# Mutating a minibinder against an archaeal FlaD/E protein

The target is an archaeal flagella protein FlaD/E domain-containing protein from Halobacteria.

Target sequence: MSAEGEDRDARIEALGDRAREERERFDPPSDPDERALSYLREGLWPVLAVYIEARSSGERLSRAEHAALEDALNEWLELYALCYGVGIDSEFSVRETAELFVETHNIRDTAQLLTHVPARR

Starting binder: MSEEEKEKEELYKELEKQIENLAKKYGISEEEVKEIYKEFYDEYAENYEQYLYLIILKIVFKYD

This is the structural model for those sequences.
């Protein structure tokens, strides 16, 4: 494994570790939109950035990296939904999340369309 | 210029270079690249980082 692959693995592991730490200390926010947006910026977005960088560089994610990245993705989406008091069992692929991001141009709209949280009328 | 602004500008330059490299790799004409930039132009003023990542993602999804 190259040194670049080891650095990427550490980034993915850190994203998952941070989500689990945030989950352990989670408390209902006074401003759900603000907290949810922070989770998208600090969690979901960095996950997508890792995926996009791997696709751009041609250094494809290994099977283990891909699984870990998708685990992190879904843990951050679950945190996002918890901001609104909704528990979900998130099992989205990073590929479908990226595809929706291209369609919506917007990370917040992407999360809402994937999870249906918060509910739209 | 703050340290955070310097880091953002370095990131933007790297992403813009990646777009040029991808266009070269896939043989994408300058005119076609301009059309892709135009597709996401509504994001330019809102979040330039996401704008550049959207362009990269579009290229890899379309040409890879």
């Amino acid at each position: 494994m190259s040194a670049e692959g080891e650095d990427r693995d550490a980034r993915i592991e850190a994203l998952g570790d941070r989500a689990r730490e945030e989950r352990e200390r989670f408390d209902p926010p006074s401003d759900p939109d603000e907290r949810a947006l922070s989770y998208l910026r600090e969690g979901l977005w960095p996950v997508l950035a890792v995926y996009i960088e791997a696709r751009s560089s041609g250094e494809r994610l290994s099977r283990a990296e891909h699984a870990a990245l998708e685990d992190a993705l879904n843990e951050w989406l679950e945190l996002y939904a918890l901001c609104y008091g909704v528990g979900i069992d998130s099992e989205f692929s990073v590929r479908e999340t990226a595809e929706l991001f291209v369609e919506t141009h917007n990370i917040r709209d992407t999360a809402q369309l994937l999870t249906h949280v918060p509910a739209r009328r | 210029m703050s340290e955070e602004e310097k880091e953002k500008e370095e990131l933007y330059k790297e992403l813009e270079k990646q777009i040029e490299n991808l266009a070269k790799k896939y043989g994408i004409s300058e005119e076609e690249v301009k059309e892709i930039y135009k597709e996401f132009y509504d994001e330019y003023a809102e979040n330039y980082e996401q704008y550049l990542y959207l362009i990269i993602l579009k290229i890899v999804f379309k040409y890879d």

All structures and binding effects here were computed rather than measured.

## 1. L22F, E43I and V60H

Predicted binding after L22F, E43I and V60H was far worse than that of the starting design. The binder's L22 had rested against target S56, E43 against H105, and V60 against R55 and S56. Two bulky rings near S56 may have crowded it, but the mutant had no reliable pose to inspect.

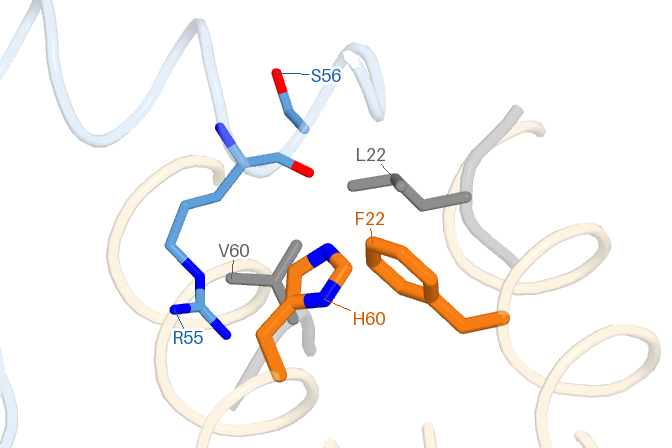
V60H and L22F near target R55 and S56, with old side chains gray, new ones orange and target residues blue. Here and below, any dashes link polar atoms that lie close in one sampled model; only those that persist from model to model count as bonds in the text.

## 2. L57E

With L57E, modelled binding got much worse, and no convincing complex emerged. The leucine had nestled among the target's I52, A98 and V102. Burying a charge in this greasy patch would probably cost hydration with little in return.

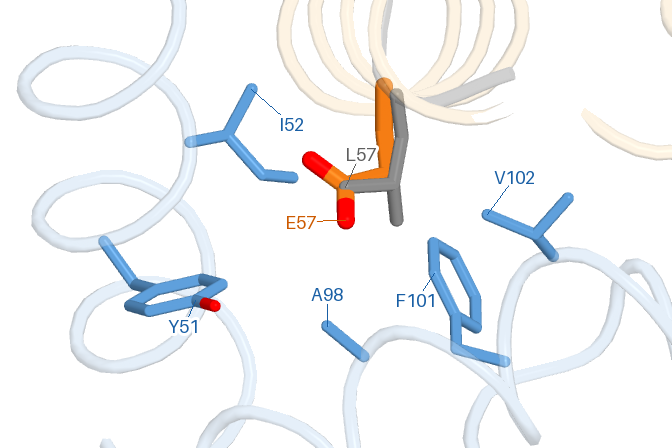
L57E amid target Y51, I52, A98, F101 and V102.

## 3. E14K, Y44N and I55V

Together, E14K, Y44N and I55V increased the binder's predicted affinity, and all three were kept. None of these positions touched the target consistently before or after, and the binder's D42 and E43 lost their contacts with target H105. The contacts don't explain the gain.

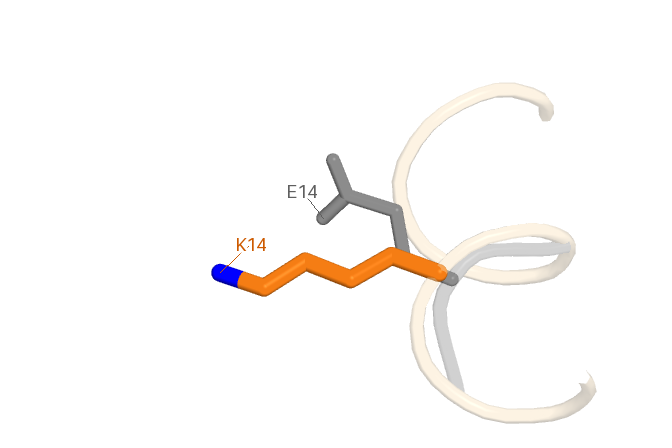
E14K, with no target residue close enough to draw.

## 4. Q50H and L57F

Introducing Q50H and L57F gave much looser predicted binding. The histidine retained glutamine's contact with target W45 and added F101 and I107. The phenylalanine reached target L48 and F101 as well as leucine's old partners. Elsewhere, binder Q18 lost its hydrogen bond to the target's S56 backbone, and binder F61 left target R55, suggesting that the rings shifted the fit.

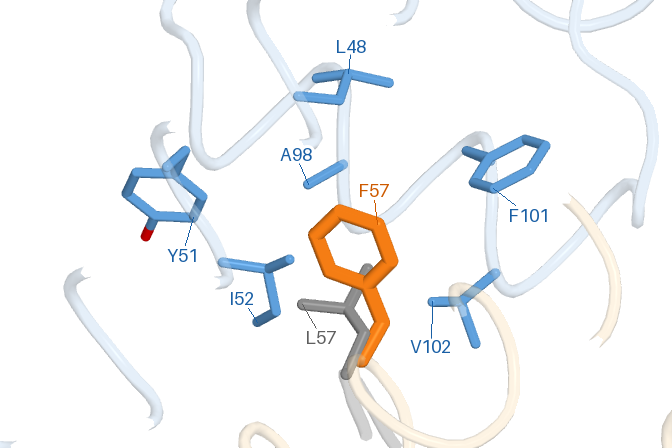
L57F among target L48, Y51, I52, A98, F101 and V102.

## 5. L54M, F61P and D64L

Against the best design so far, L54M, F61P and D64L were predicted to make a far poorer binder, with no dependable pose. The binder's L54 had lain on target F101, V102 and H105, and D64 had formed a salt bridge with R55. Binder F61 had spanned target Y51, R55, R95, A98, E99 and V102. Proline cannot cover that surface and disrupts helices, making it a likely, though unproven, culprit.

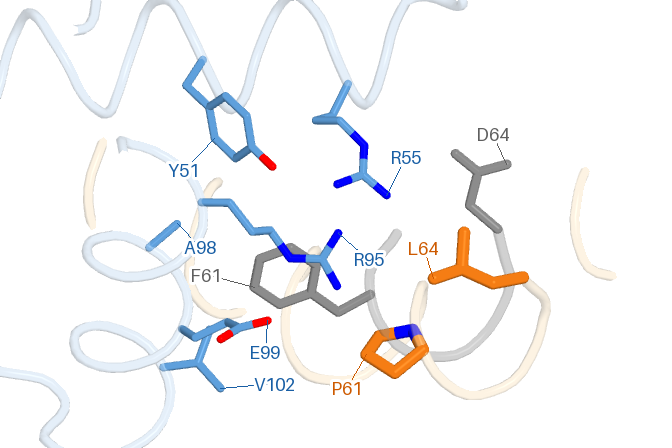
F61P and D64L laid onto the earlier pose, beside target Y51, R55, R95, A98, E99 and V102.

## 6. L57F

Computed binding after L57F alone was far worse than that of the best design so far. The ring again added target L48 and F101 to its neighbours, while binder F61 again lost target R55. Taken with L57E, this suggests a pocket that needs a hydrophobic side chain but cannot comfortably hold an aromatic one.

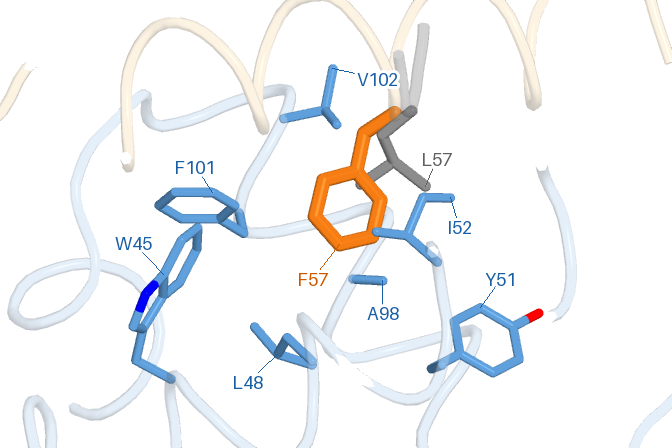
L57F surrounded by target W45, L48, Y51, I52, A98, F101 and V102.

## 7. D64S

With D64S, predicted binding stayed about where it was, and the mutation was not adopted. The binder's last residue traded its salt bridge with target R55 for a hydrogen bond. A neutral polar partner apparently serves about as well here.

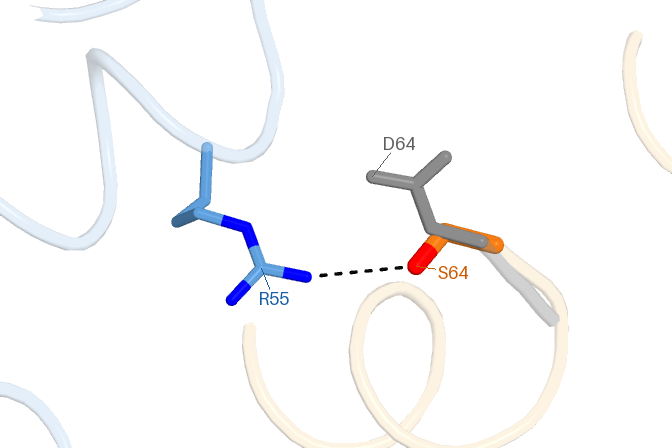
D64S beside target R55.

## 8. K6R and F40V

K6R and F40V raised the modelled affinity, and both were carried forward. Binder position 6 had no lasting target contact either way. At position 40, phenylalanine's packing on target V102 and H105 gave way to a backbone hydrogen bond with H105, which binder D42 now also touched and hydrogen-bonded. The smaller valine may have let the adjoining loop settle, though K6R could have contributed.

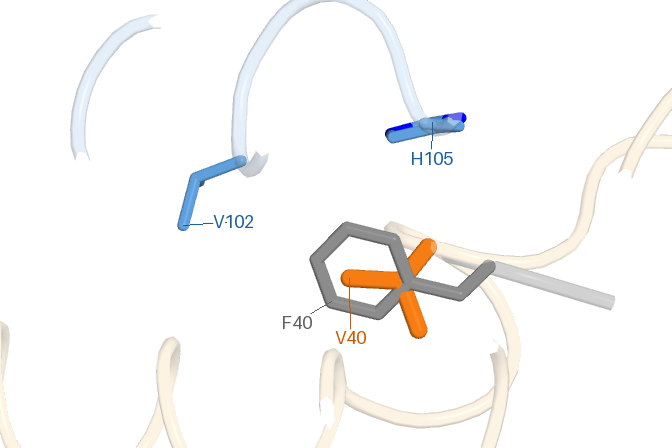
F40V near target V102 and H105.

## 9. Q18Y, E46Y and Y53L

Introducing Q18Y, E46Y and Y53L loosened computed binding sharply. Binder position 18 swapped hydrogen bonds to target S56 for packing on E53 and S56. Position 46, in the binder's loop, lost its salt bridge to target R41. Leucine at 53 still met target W45 and I52, but lost A49 and the hydrogen bond to E53 that tyrosine had supplied. Any of these losses could have mattered.

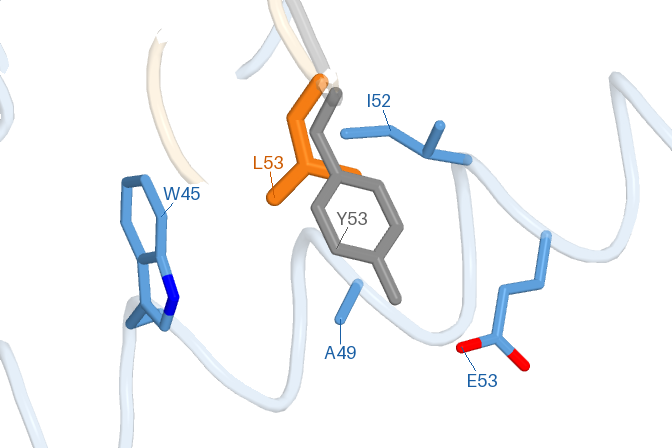
Y53L against target W45, A49, I52 and E53.

## 10. V40H

V40H was predicted to make a poorer binder than the best design so far. The histidine packed against target H105 and hydrogen-bonded to it, but binder D42 lost both its interactions with that residue. A ring here may compete with the loop for H105, which would also fit the earlier gain when phenylalanine was removed.

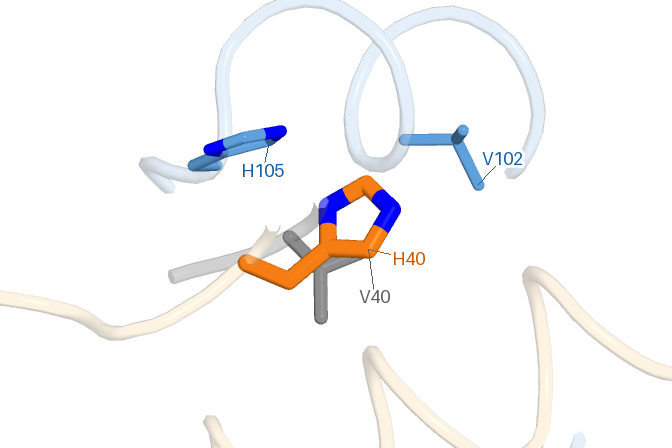
V40H near target V102 and H105.

## 11. E46K and L54M

Expected binding after E46K and L54M was far weaker than that of the best design so far. Methionine preserved leucine's contacts with target F101 and H105. Lysine gave up the salt bridge to target R41, and binder D42 lost its hydrogen bond to H105. Repulsion between lysine and arginine is a plausible cause, although methionine may also have fitted less well.

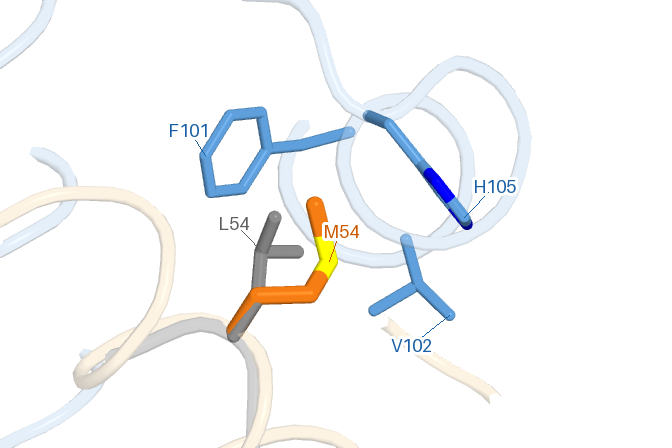
L54M beside target F101, V102 and H105.

## 12. E46K and F61M

With E46K and F61M, predicted binding got much worse. The salt bridge to target R41 vanished again, as did binder D42's hold on target H105. Methionine at 61 touched only target A98 and E99, a fraction of the surface covered by phenylalanine's flat ring. Both mutations probably hurt, but their shares cannot be separated.

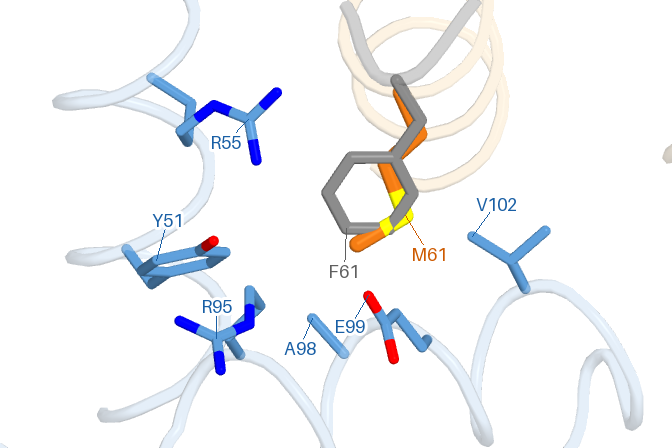
F61M near target Y51, R55, R95, A98, E99 and V102.

## 13. V40S and D64Y

V40S and D64Y decreased the computed affinity. Serine kept the backbone hydrogen bond to target H105, whereas tyrosine only grazed target R55, where aspartate had made a salt bridge. Target S56 also changed partners, from binder Q18 and L22 to K25 and Y26, hinting that the first helix had shifted.

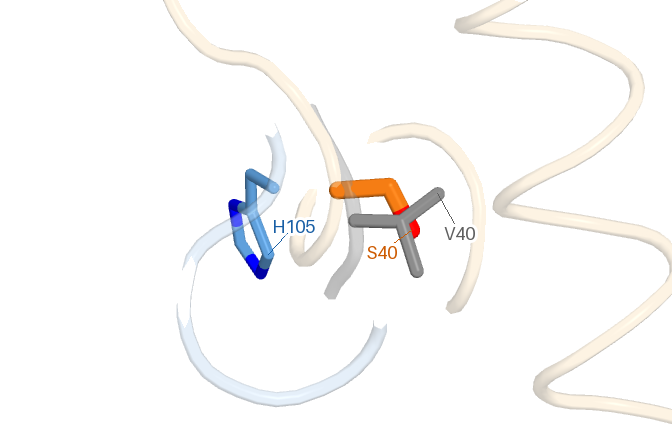
V40S next to target H105.

## 14. L22F, V40I and Q50Y

Introducing L22F, V40I and Q50Y gave far looser modelled binding. Phenylalanine still lay on target S56, and tyrosine reached F101 as well as W45, but isoleucine lost the backbone hydrogen bond to H105. Binder Q18, V60 and F61 each lost a contact around target R55 and S56. The added bulk may have nudged the helices out of place.

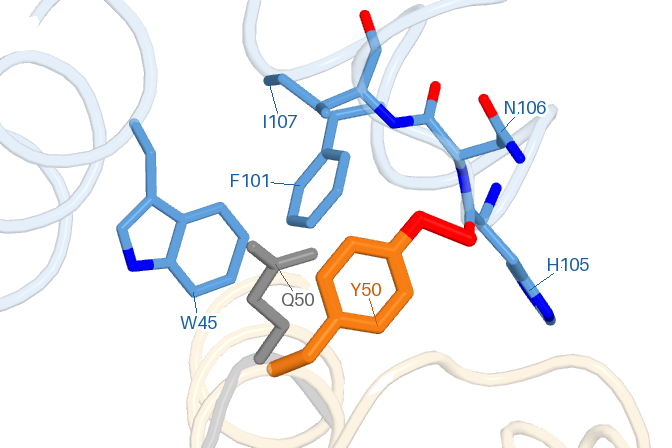
Q50Y among target W45, F101, H105, N106 and I107.

## 15. Y41N, Q50E and D64Q

Y41N, Q50E and D64Q were predicted to leave a much poorer binder. Binder position 41 only brushed target H105 in either form, and glutamine at 64 replaced the salt bridge to R55 with hydrogen bonds. Glutamate at 50 sat against target W45 and F101, a nonpolar setting that may suit a charge badly. Binder E46 also lost its salt bridge to target R41.

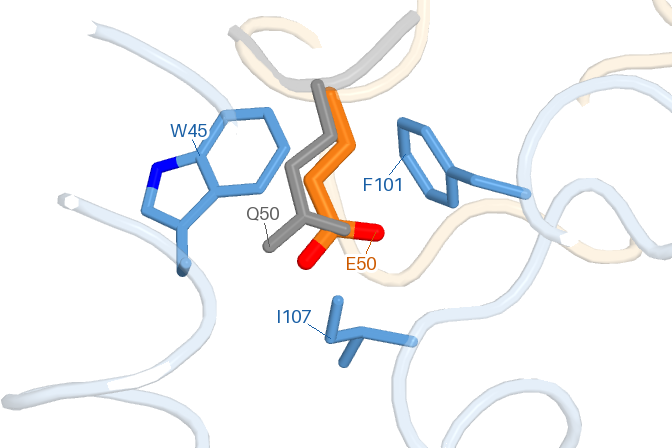
Q50E near target W45, F101 and I107.

## 16. E43G

Predicted binding after E43G was better than that of the best design so far, and the mutation was kept. Neither residue had a persistent target contact, though binder K58 now leaned on target V102. Glycine allows backbone angles that other residues resist, so it may have eased strain in the loop.

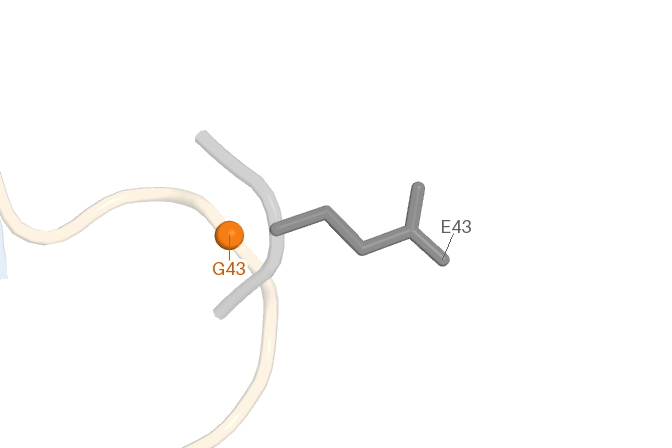
E43G, with no target residue within drawing range.

## 17. L54Y and F61M

With L54Y and F61M, modelled binding got worse. Tyrosine added target W45 to leucine's partners, F101 and H105. Methionine reached only target E99 and V102, and binder K58 slipped off V102. Losing phenylalanine's broad coverage is a plausible explanation, but neither mutation was tested alone.

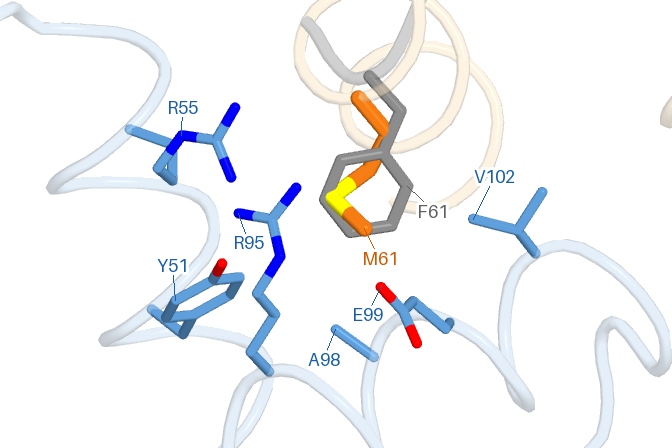
F61M beside target Y51, R55, R95, A98, E99 and V102.

## What the target wants

The best design overall was mutant 16, carrying K6R, E14K, F40V, E43G, Y44N and I55V. It was predicted to bind far better than the starting design, with a confidently modelled interface.

Final binder: MSEEEREKEELYKKLEKQIENLAKKYGISEEEVKEIYKEVYDGNAENYEQYLYLVILKIVFKYD

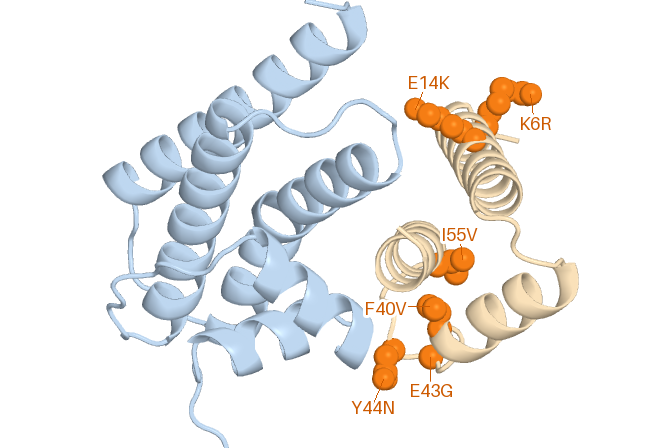
The final complex, with the target pale blue, the binder pale orange and side chains that differ from the start as orange spheres.

The predictions favor leaving the contact face of the binder's third helix intact. The clearest case is leucine at 57, against target I52, A98 and V102, where both a charge and a ring fared badly. Around it, binder Y53 lies across target W45 and hydrogen-bonds to E53, L54 covers F101 and H105, and F61 spreads between Y51 and V102. Neutral Q50 meets target W45, and compact V60 meets R55 and S56. These choices are less certain, since they were only changed in combination.

At the edges, the models favor polar partners: binder Q18 for target S56, acidic E46 for R41, and aspartate or serine at 64 for R55. They also favor valine at 40 and glycine at 43, around a loop where binder D42, N44 and A45 hold target H105 and N106.

The things to avoid are charge in the hydrophobic patch, a positive residue facing target R41, and bulky replacements that add contacts of their own at their neighbours' expense.